# Fitting a nanobody to a methionine-rich helical face

The site on this DUF4142 domain-containing protein from Sphingobacteriaceae poses a mixed chemical problem. Its helices present greasy methionines and prolines among lysines, aspartates, histidines and an arginine. A binder has to cover the nonpolar surface while leaving the polar groups either a partner or access to water.

Here a script edited a 116-residue nanobody (VHH), building each candidate on the best design so far, the current lead. All structures and binding outcomes were computed, not measured.

Target sequence: MKKLIILITLISVAVLNNARAQSANTDTATLHFITHASISNLHEIASGKLASQKAARADVKAYGQRMVTDHTKAQTQLMQLAKAKGYQVPSQATTPPVNDPMLSKASGKDFDRMYVHMMAPSHRQAVILFQDYAIKGKDSAVKAFVQQTLPILKQHLAAIMALDAQIKDVAK

Starting nanobody: QLQLVESGGGLVQAGGSLRLSCTASGSITFMGWFRQGPGKEREFVAAIDNDGDETYYVDSVKGRFTISRDNAKNTLYLQMNSLKSEDTAVYYCAAKRFSDPFGTYWGKGTRVTVSS

The predicted pose of the binder on its target:
Amino acid sequence: MKKLIILITLISVAVLNNARAQSANTDTATLHFITHASISNLHEIASGKLASQKAARADVKAYGQRMVTDHTKAQTQLMQLAKAKGYQVPSQATTPPVNDPMLSKASGKDFDRMYVHMMAPSHRQAVILFQDYAIKGKDSAVKAFVQQTLPILKQHLAAIMALDAQIKDVAK
Amino acid sequence: QLQLVESGGGLVQAGGSLRLSCTASGSITFMGWFRQGPGKEREFVAAIDNDGDETYYVDSVKGRFTISRDNAKNTLYLQMNSLKSEDTAVYYCAAKRFSDPFGTYWGKGTRVTVSS
């Protein structure tokens, strides 16, 4: 009687502990960050591919290729971290997006100006998202990812602002 | 939910002018006009940034069309001068929100017919 009750209790505790280890992570603030960071990465990759194919200026093509490279790396790291920590990222946030219709229809110099002008606000928003999580976030592994990635996002923003200035200056 | 309502379309003779308007129901960052002519794909016409500092035009309308915005009214304008029969199309307003920089919202369109 006592040995059987103890065995059932121990099995129940082990099963509950294993289920908790495999269950969805309930940290909604961190899930919100991961979801929006994933959406941002995938859009930067898609728009960067467009720029690498369609941009008229070589420096805009190069920036687009950098967006594909850096955001693909960041996306891979983010998805590995989300899986390891049990975050259930919505499938819409991990699915490659359709191309932006304004960028898709633009060509030549208008593509270059539009791409550069769209990348500045998207990167400002990404920097804000990452900075906010660095301060308020509670998942130490996600904070480490943020601290590693945030300087790269700031470099992307500085580079696009410099590129915007160069495009306006060439009109002289 | 962002809603876009176009107005100002109509029938006009070649060489004439029309002014299109698009009113947004909420905050927007980037707005533009597209058009779809008979048997053609939808094409870009013009766009304007949040502050109105940067304007963009397809080559075929440069010098004839002027895009502008009134942020107090959340309204986008397209002044179309020196209209040609090739400008005959349904004109669509498109916009982006600051909170969703990757999404594009569309109006239902307003018809412009340019007769010779």

Numbering runs sequentially along each chain rather than by an antibody scheme, and every edited residue is the binder's.

At the start, binder Phe30, Phe34 and Phe44 lay across the surface around target Met102 and Met114. Binder Glu41, Glu54 and Lys96 formed salt bridges with target Lys105, Arg113 and Asp100, respectively.

## 1. Phe98→Tyr + Thr104→Ala

Phe98 grazed target Gln125, and Thr104 rested on target Pro101. In this binder, the pair reduced predicted binding. No reliable pose emerged, so lost threonine packing is only one possible cause.

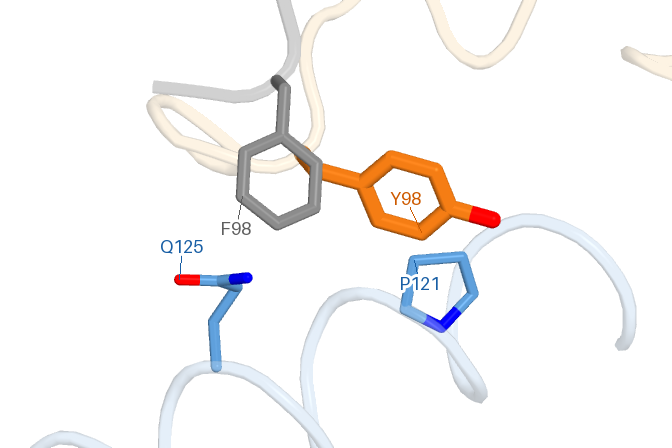
Phe98→Tyr near target Pro121 and Gln125, with the old side chain gray, the new one orange and target residues blue. Throughout, dashed lines are the polar contacts of just the one model drawn; the text counts only contacts that most of the models share.

## 2. Ala94→Asp + Pro101→Leu

Ala94 just reached target Met102, while binder Pro101 lay against target Gln125. This variant was predicted to bind less favorably than the current lead. Its placement was uncertain; either a charge beside methionine or the loss of proline's rigidity could have been responsible.

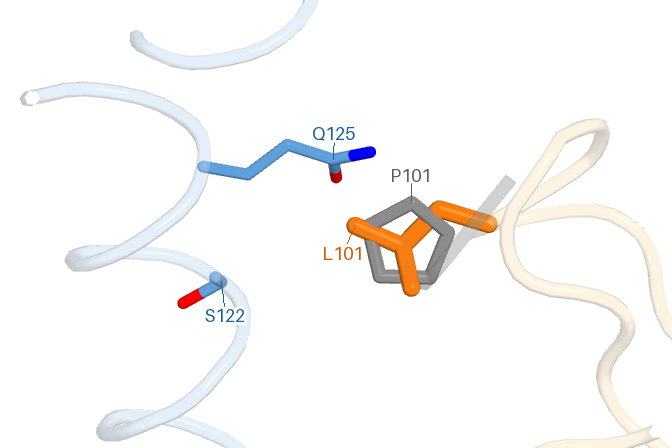
Pro101→Leu laid onto the earlier pose, beside target Ser122 and Gln125.

## 3. Phe102→Tyr

Phe102 sat against target Ser40, His43 and Ser122. Judged against the current lead, tyrosine conferred improved predicted binding and was carried forward. It kept that packing and added hydrogen bonds to target Ser40 and Glu44, suggesting that an uncharged polar group suits this polar patch.

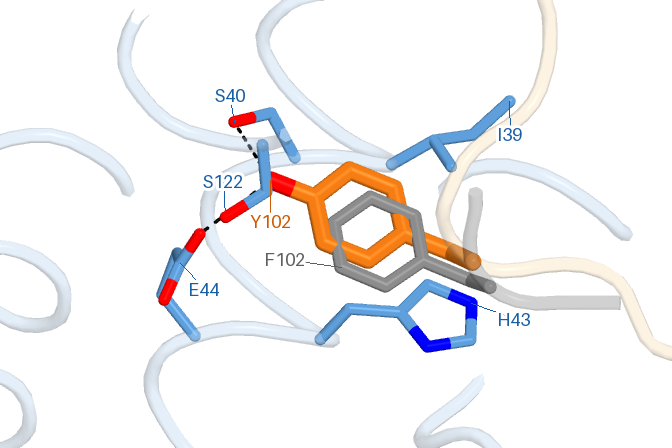
Phe102→Tyr among target Ser40, His43, Glu44 and Ser122.

## 4. Ala47→Leu + Pro101→Asn

Ala47 brushed target Met114, and binder Pro101 contacted target Ser122 and Gln125. Introducing both edits sharply lowered predicted binding. The complex could not be modelled with confidence. Crowding by leucine and a loosened loop are both plausible, but the pair cannot separate them.

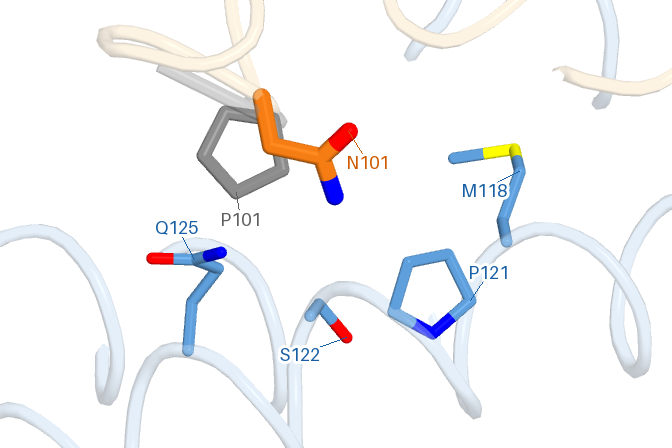
Pro101→Asn near target Met118, Pro121, Ser122 and Gln125.

## 5. Ala94→Arg

Ala94 made only glancing contact with target Met102. Arginine was predicted to be strongly unfavorable for binding. There was no dependable pose, but a long, charged side chain probably fits poorly beside this nonpolar surface.

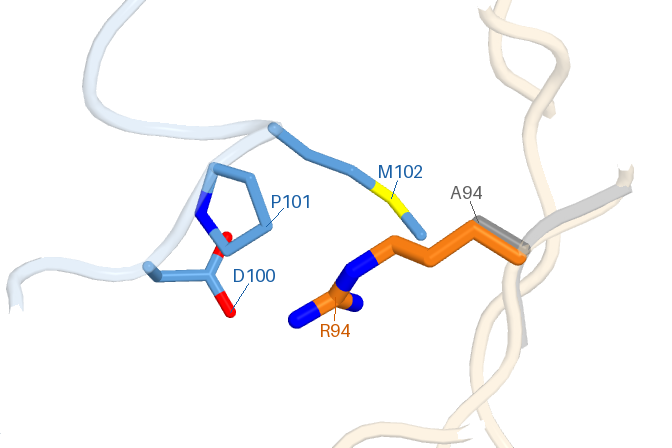
Ala94→Arg laid onto the earlier pose, near target Asp100, Pro101 and Met102.

## 6. Ala47→Val

Ala47 sat at the edge of target Met114. In this binder, valine greatly reduced predicted binding and left the pose unresolved. Both candidates that enlarged this residue fared badly, which suggests room for little more than a methyl group.

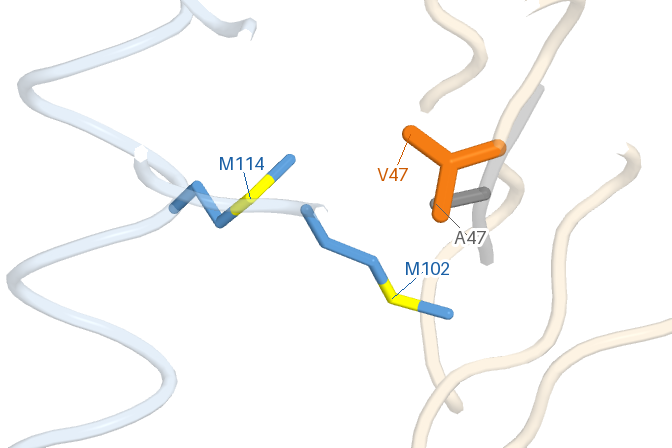
Ala47→Val near target Met102 and Met114.

## 7. Asp53→Gly + Phe98→Arg

Asp53 had no lasting target contact, and Phe98 skimmed target Gln125. The variant was computed to bind more favorably than the current lead and replaced it. Gly53 found no steady partner, Arg98 also only skimmed Gln125, and binder Lys96 lost its packing against target Met102. These contacts do not explain the gain.

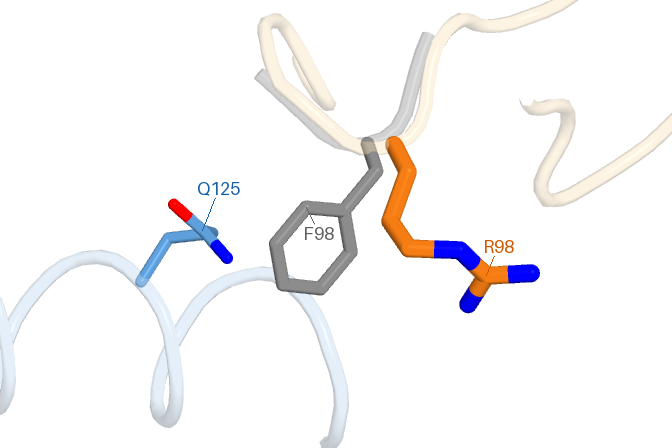
Phe98→Arg beside target Gln125.

## 8. Phe30→Thr

Phe30 covered target Met102, His117 and Met118. Against the current lead, threonine conferred greatly diminished predicted binding. It retained only the Met102 contact, although binder Arg98 gained a backbone hydrogen bond with target Gln125. The small polar side chain probably could not replace the ring's broad nonpolar coverage.

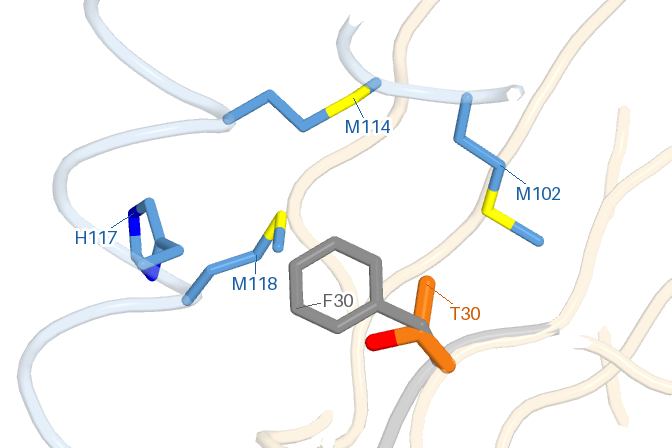
Phe30→Thr among target Met102, Met114, His117 and Met118.

## 9. Gly52→Asp + Gly103→Pro

Neither glycine touched the target consistently. Introducing the pair lowered predicted binding steeply, with no trustworthy pose. Glycine permits backbone shapes that other residues resist, so either replacement might have distorted a loop.

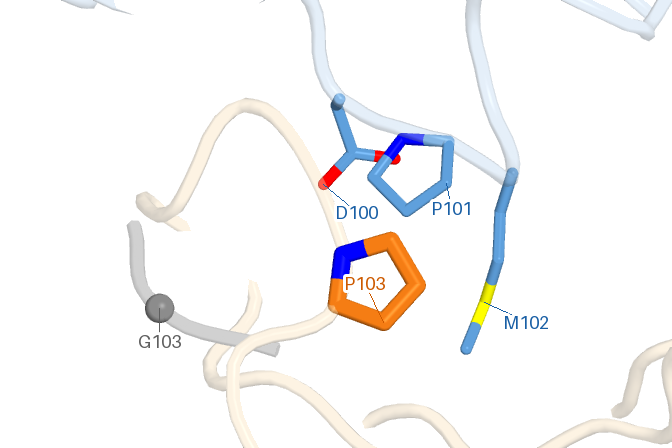
Gly103→Pro laid onto the earlier pose, near target Asp100, Pro101 and Met102.

## 10. Gly52→Asp

Gly52, which lacked a steady target partner, was now edited alone. Aspartate was roughly neutral for predicted binding and was not kept. It brushed target His117, which lost packing with binder Glu54 and a hydrogen bond with binder Tyr56. This position apparently did not require glycine.

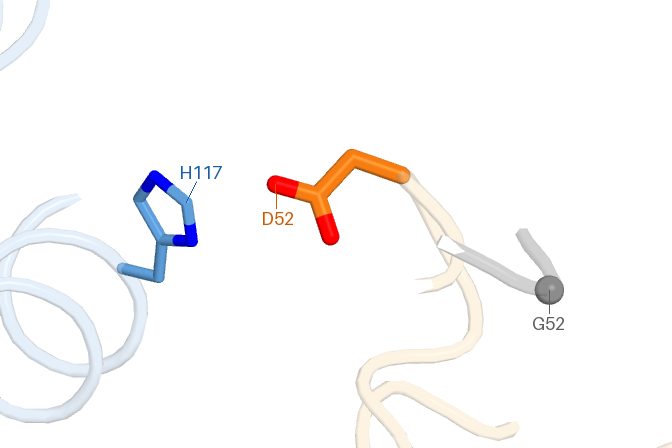
Gly52→Asp near target His117, with the old binder laid onto the new pose.

## 11. Gly103→Pro

Gly103 likewise had no persistent target contact. In this binder, proline alone severely reduced predicted binding and gave no reliable pose, enough to account for candidate 9. Its ring may lock the backbone out of the shape needed to position neighboring interface residues.

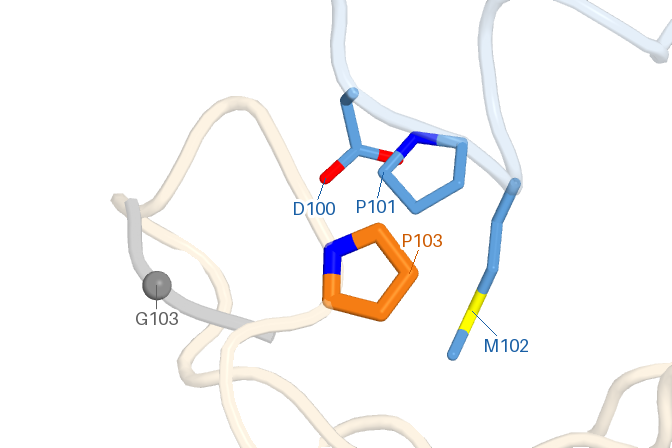
Gly103→Pro superimposed on the earlier pose, beside target Asp100, Pro101 and Met102.

## 12. Tyr102→Arg

Tyr102 hydrogen-bonded to target Ser40 and Glu44 and lay against both, as well as His43 and Ser122. The arginine variant was predicted to bind less favorably than the current lead. Arg102 hydrogen-bonded to target His36 and contacted Ile39, Ser40 and His43, while binder Pro101 lost its packing against target Ser122. The long, charged side chain may have shifted the loop.

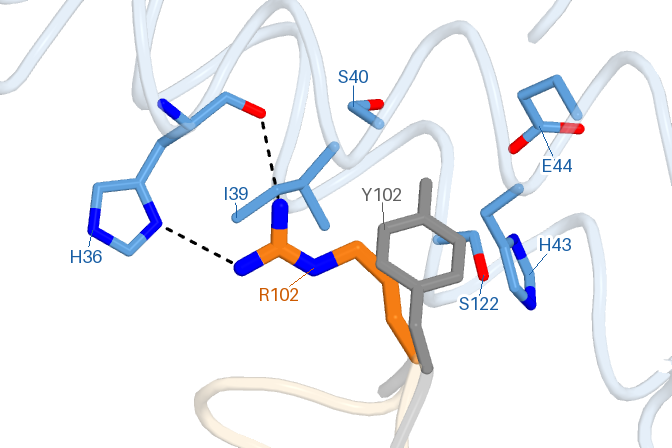
Tyr102→Arg among target His36, Ile39, Ser40, His43, Glu44 and Ser122.

## 13. Asn50→Trp + Gly52→Asp

Neither Asn50 nor Gly52 engaged the target steadily. Judged against the current lead, the pair conferred improved predicted binding, and both edits were kept. Trp50 made no stable target contact, and Asp52 grazed target His117 and Lys168. Binder Lys96 gained packing against target Asp100, while His117 lost the same contacts as in candidate 10. Since Asp52 alone was about neutral, tryptophan probably contributed, though the contacts do not show how.

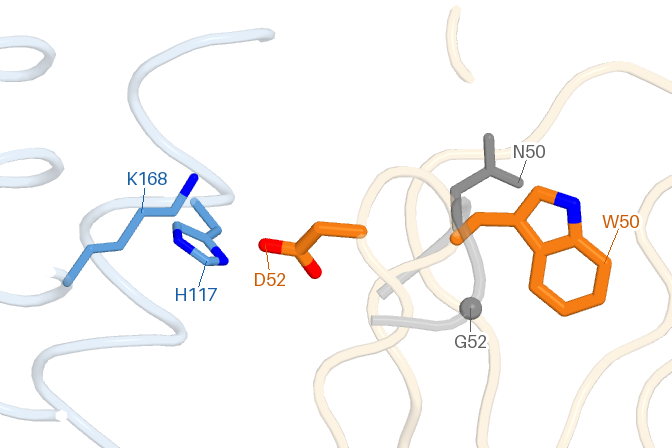
Asn50→Trp + Gly52→Asp with target His117 and Lys168, the old binder laid onto the new pose.

## 14. Arg97→Ser

Arg97 had no regular partner on the target. Introducing serine left predicted binding about the same, and the current lead stayed. Serine found no partner either, although binder Tyr102 gained packing against target Glu44. This side chain seemed to matter little.

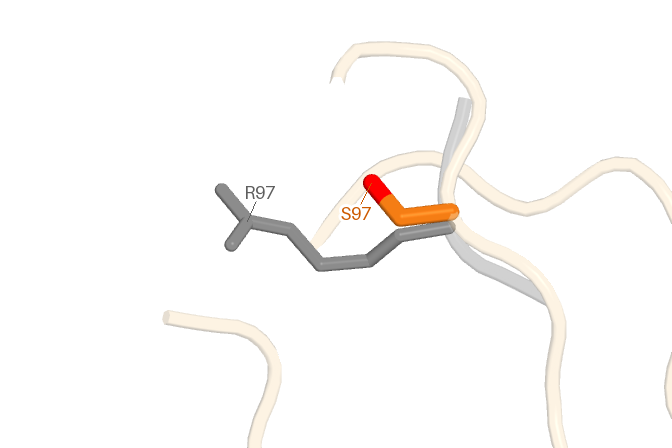
Arg97→Ser, with no target residue close enough to draw.

## 15. Gly103→Pro

Gly103, still without steady target contact, was edited in the design now carrying Trp50 and Asp52. Proline was computed to be strongly unfavorable for binding, again without a dependable pose. The apparent backbone constraint had survived changes elsewhere.

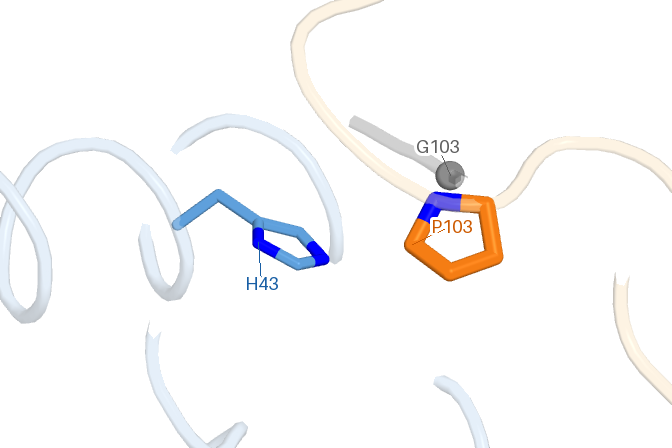
Gly103→Pro with target His43.

## 16. Tyr102→Asn

Tyr102 hydrogen-bonded to target Ser40 and Glu44 and rested against Ser40, His43 and Ser122. In this binder, asparagine boosted predicted binding and was retained. It lay against target His43 and made a backbone hydrogen bond with it, while binder Pro101 gained contact with target Pro121. A compact, uncharged polar residue may have let the loop settle better, outweighing tyrosine's lost bonds.

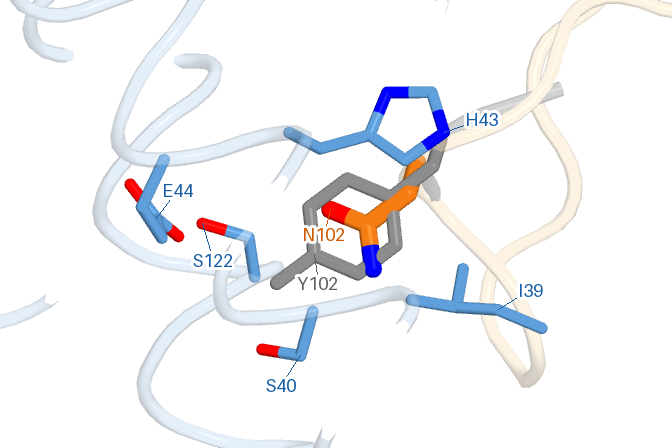
Tyr102→Asn among target Ser40, His43, Glu44 and Ser122.

## 17. Tyr56→Trp + Ala94→Ile

Tyr56 lay across target Asp110, Arg113 and Met114, hydrogen-bonding to Arg113; Ala94 grazed target Met102. The variant was predicted to bind more favorably than the current lead, and both edits were carried forward.

Trp56 kept that packing, reached target His117 and hydrogen-bonded to the Asp110 backbone. Ile94 covered target Pro101 and Met102. Binder Phe30 and Phe44 gained packing against target Met102, and binder Phe34 against target Lys105. Binder Asp49 lost a hydrogen bond to target His117, and binder Glu54 its packing against target Arg113. Fuller nonpolar coverage probably helped, but neither edit can take the credit alone.

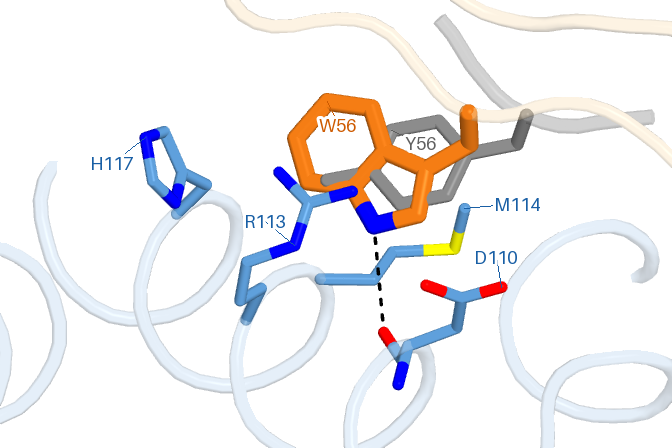
Tyr56→Trp among target Asp110, Arg113, Met114 and His117.

## 18. Glu54→Arg + Lys96→His

Glu54 formed a salt bridge with target Arg113 and touched His117. Lys96 formed one with target Asp100 and lay along Met102 and Met118. Against the current lead, the pair conferred much weaker predicted binding.

Arg54 instead paired with target Asp164 and hydrogen-bonded to His117, while His96 hydrogen-bonded to target Asp100 and contacted Met102. Binder Asp52 lost its salt bridge to target Lys168, and binder Phe30 and Asp49 lost some packing. The new interactions apparently could not repay the lost ones.

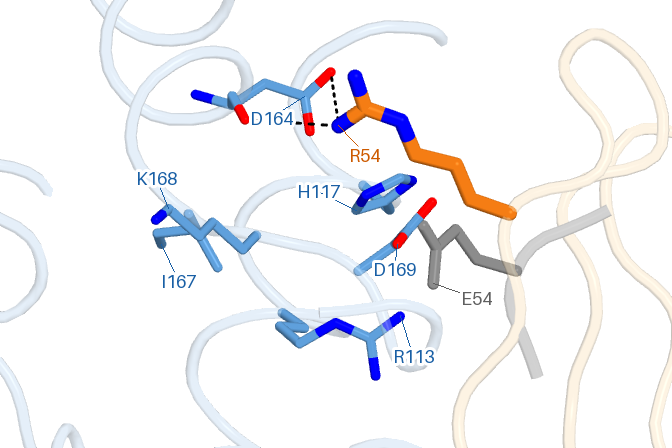
Glu54→Arg near target Arg113, His117, Asp164 and Lys168.

## What this target wants

Candidate 17 was the best overall, with a confidently modelled interface and far better predicted binding than the start. It carried Asn50→Trp + Gly52→Asp + Asp53→Gly + Tyr56→Trp + Ala94→Ile + Phe98→Arg + Phe102→Asn.

Final nanobody: QLQLVESGGGLVQAGGSLRLSCTASGSITFMGWFRQGPGKEREFVAAIDWDDGETWYVDSVKGRFTISRDNAKNTLYLQMNSLKSEDTAVYYCIAKRRSDPNGTYWGKGTRVTVSS

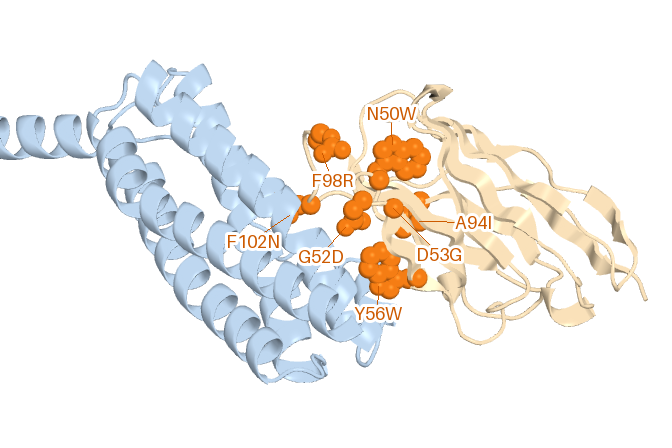
The final complex, with the target pale blue, the binder pale orange and side chains that differ from the start as orange spheres.

The predictions favor broad nonpolar coverage of target Pro101, Met102, Met114 and Met118, supplied by binder Phe30, Phe34, Phe44, Trp56, Ile94 and Trp106. The evidence was most direct for the ring at 30. Around that core, they favor complementary charges: binder Asp52, Glu54 and Lys96 facing target Lys168, Arg113 and Asp100. Beside target His43, they favor an uncharged polar residue at binder position 102, with asparagine the best tried.

They disfavor shrinking binder Phe30, enlarging Ala47, placing a charge at 94 or arginine at 102, and stiffening Gly103 with proline. Keeping binder Pro101, Thr104, Glu54 and Lys96 also looks prudent, although each was changed only alongside another edit.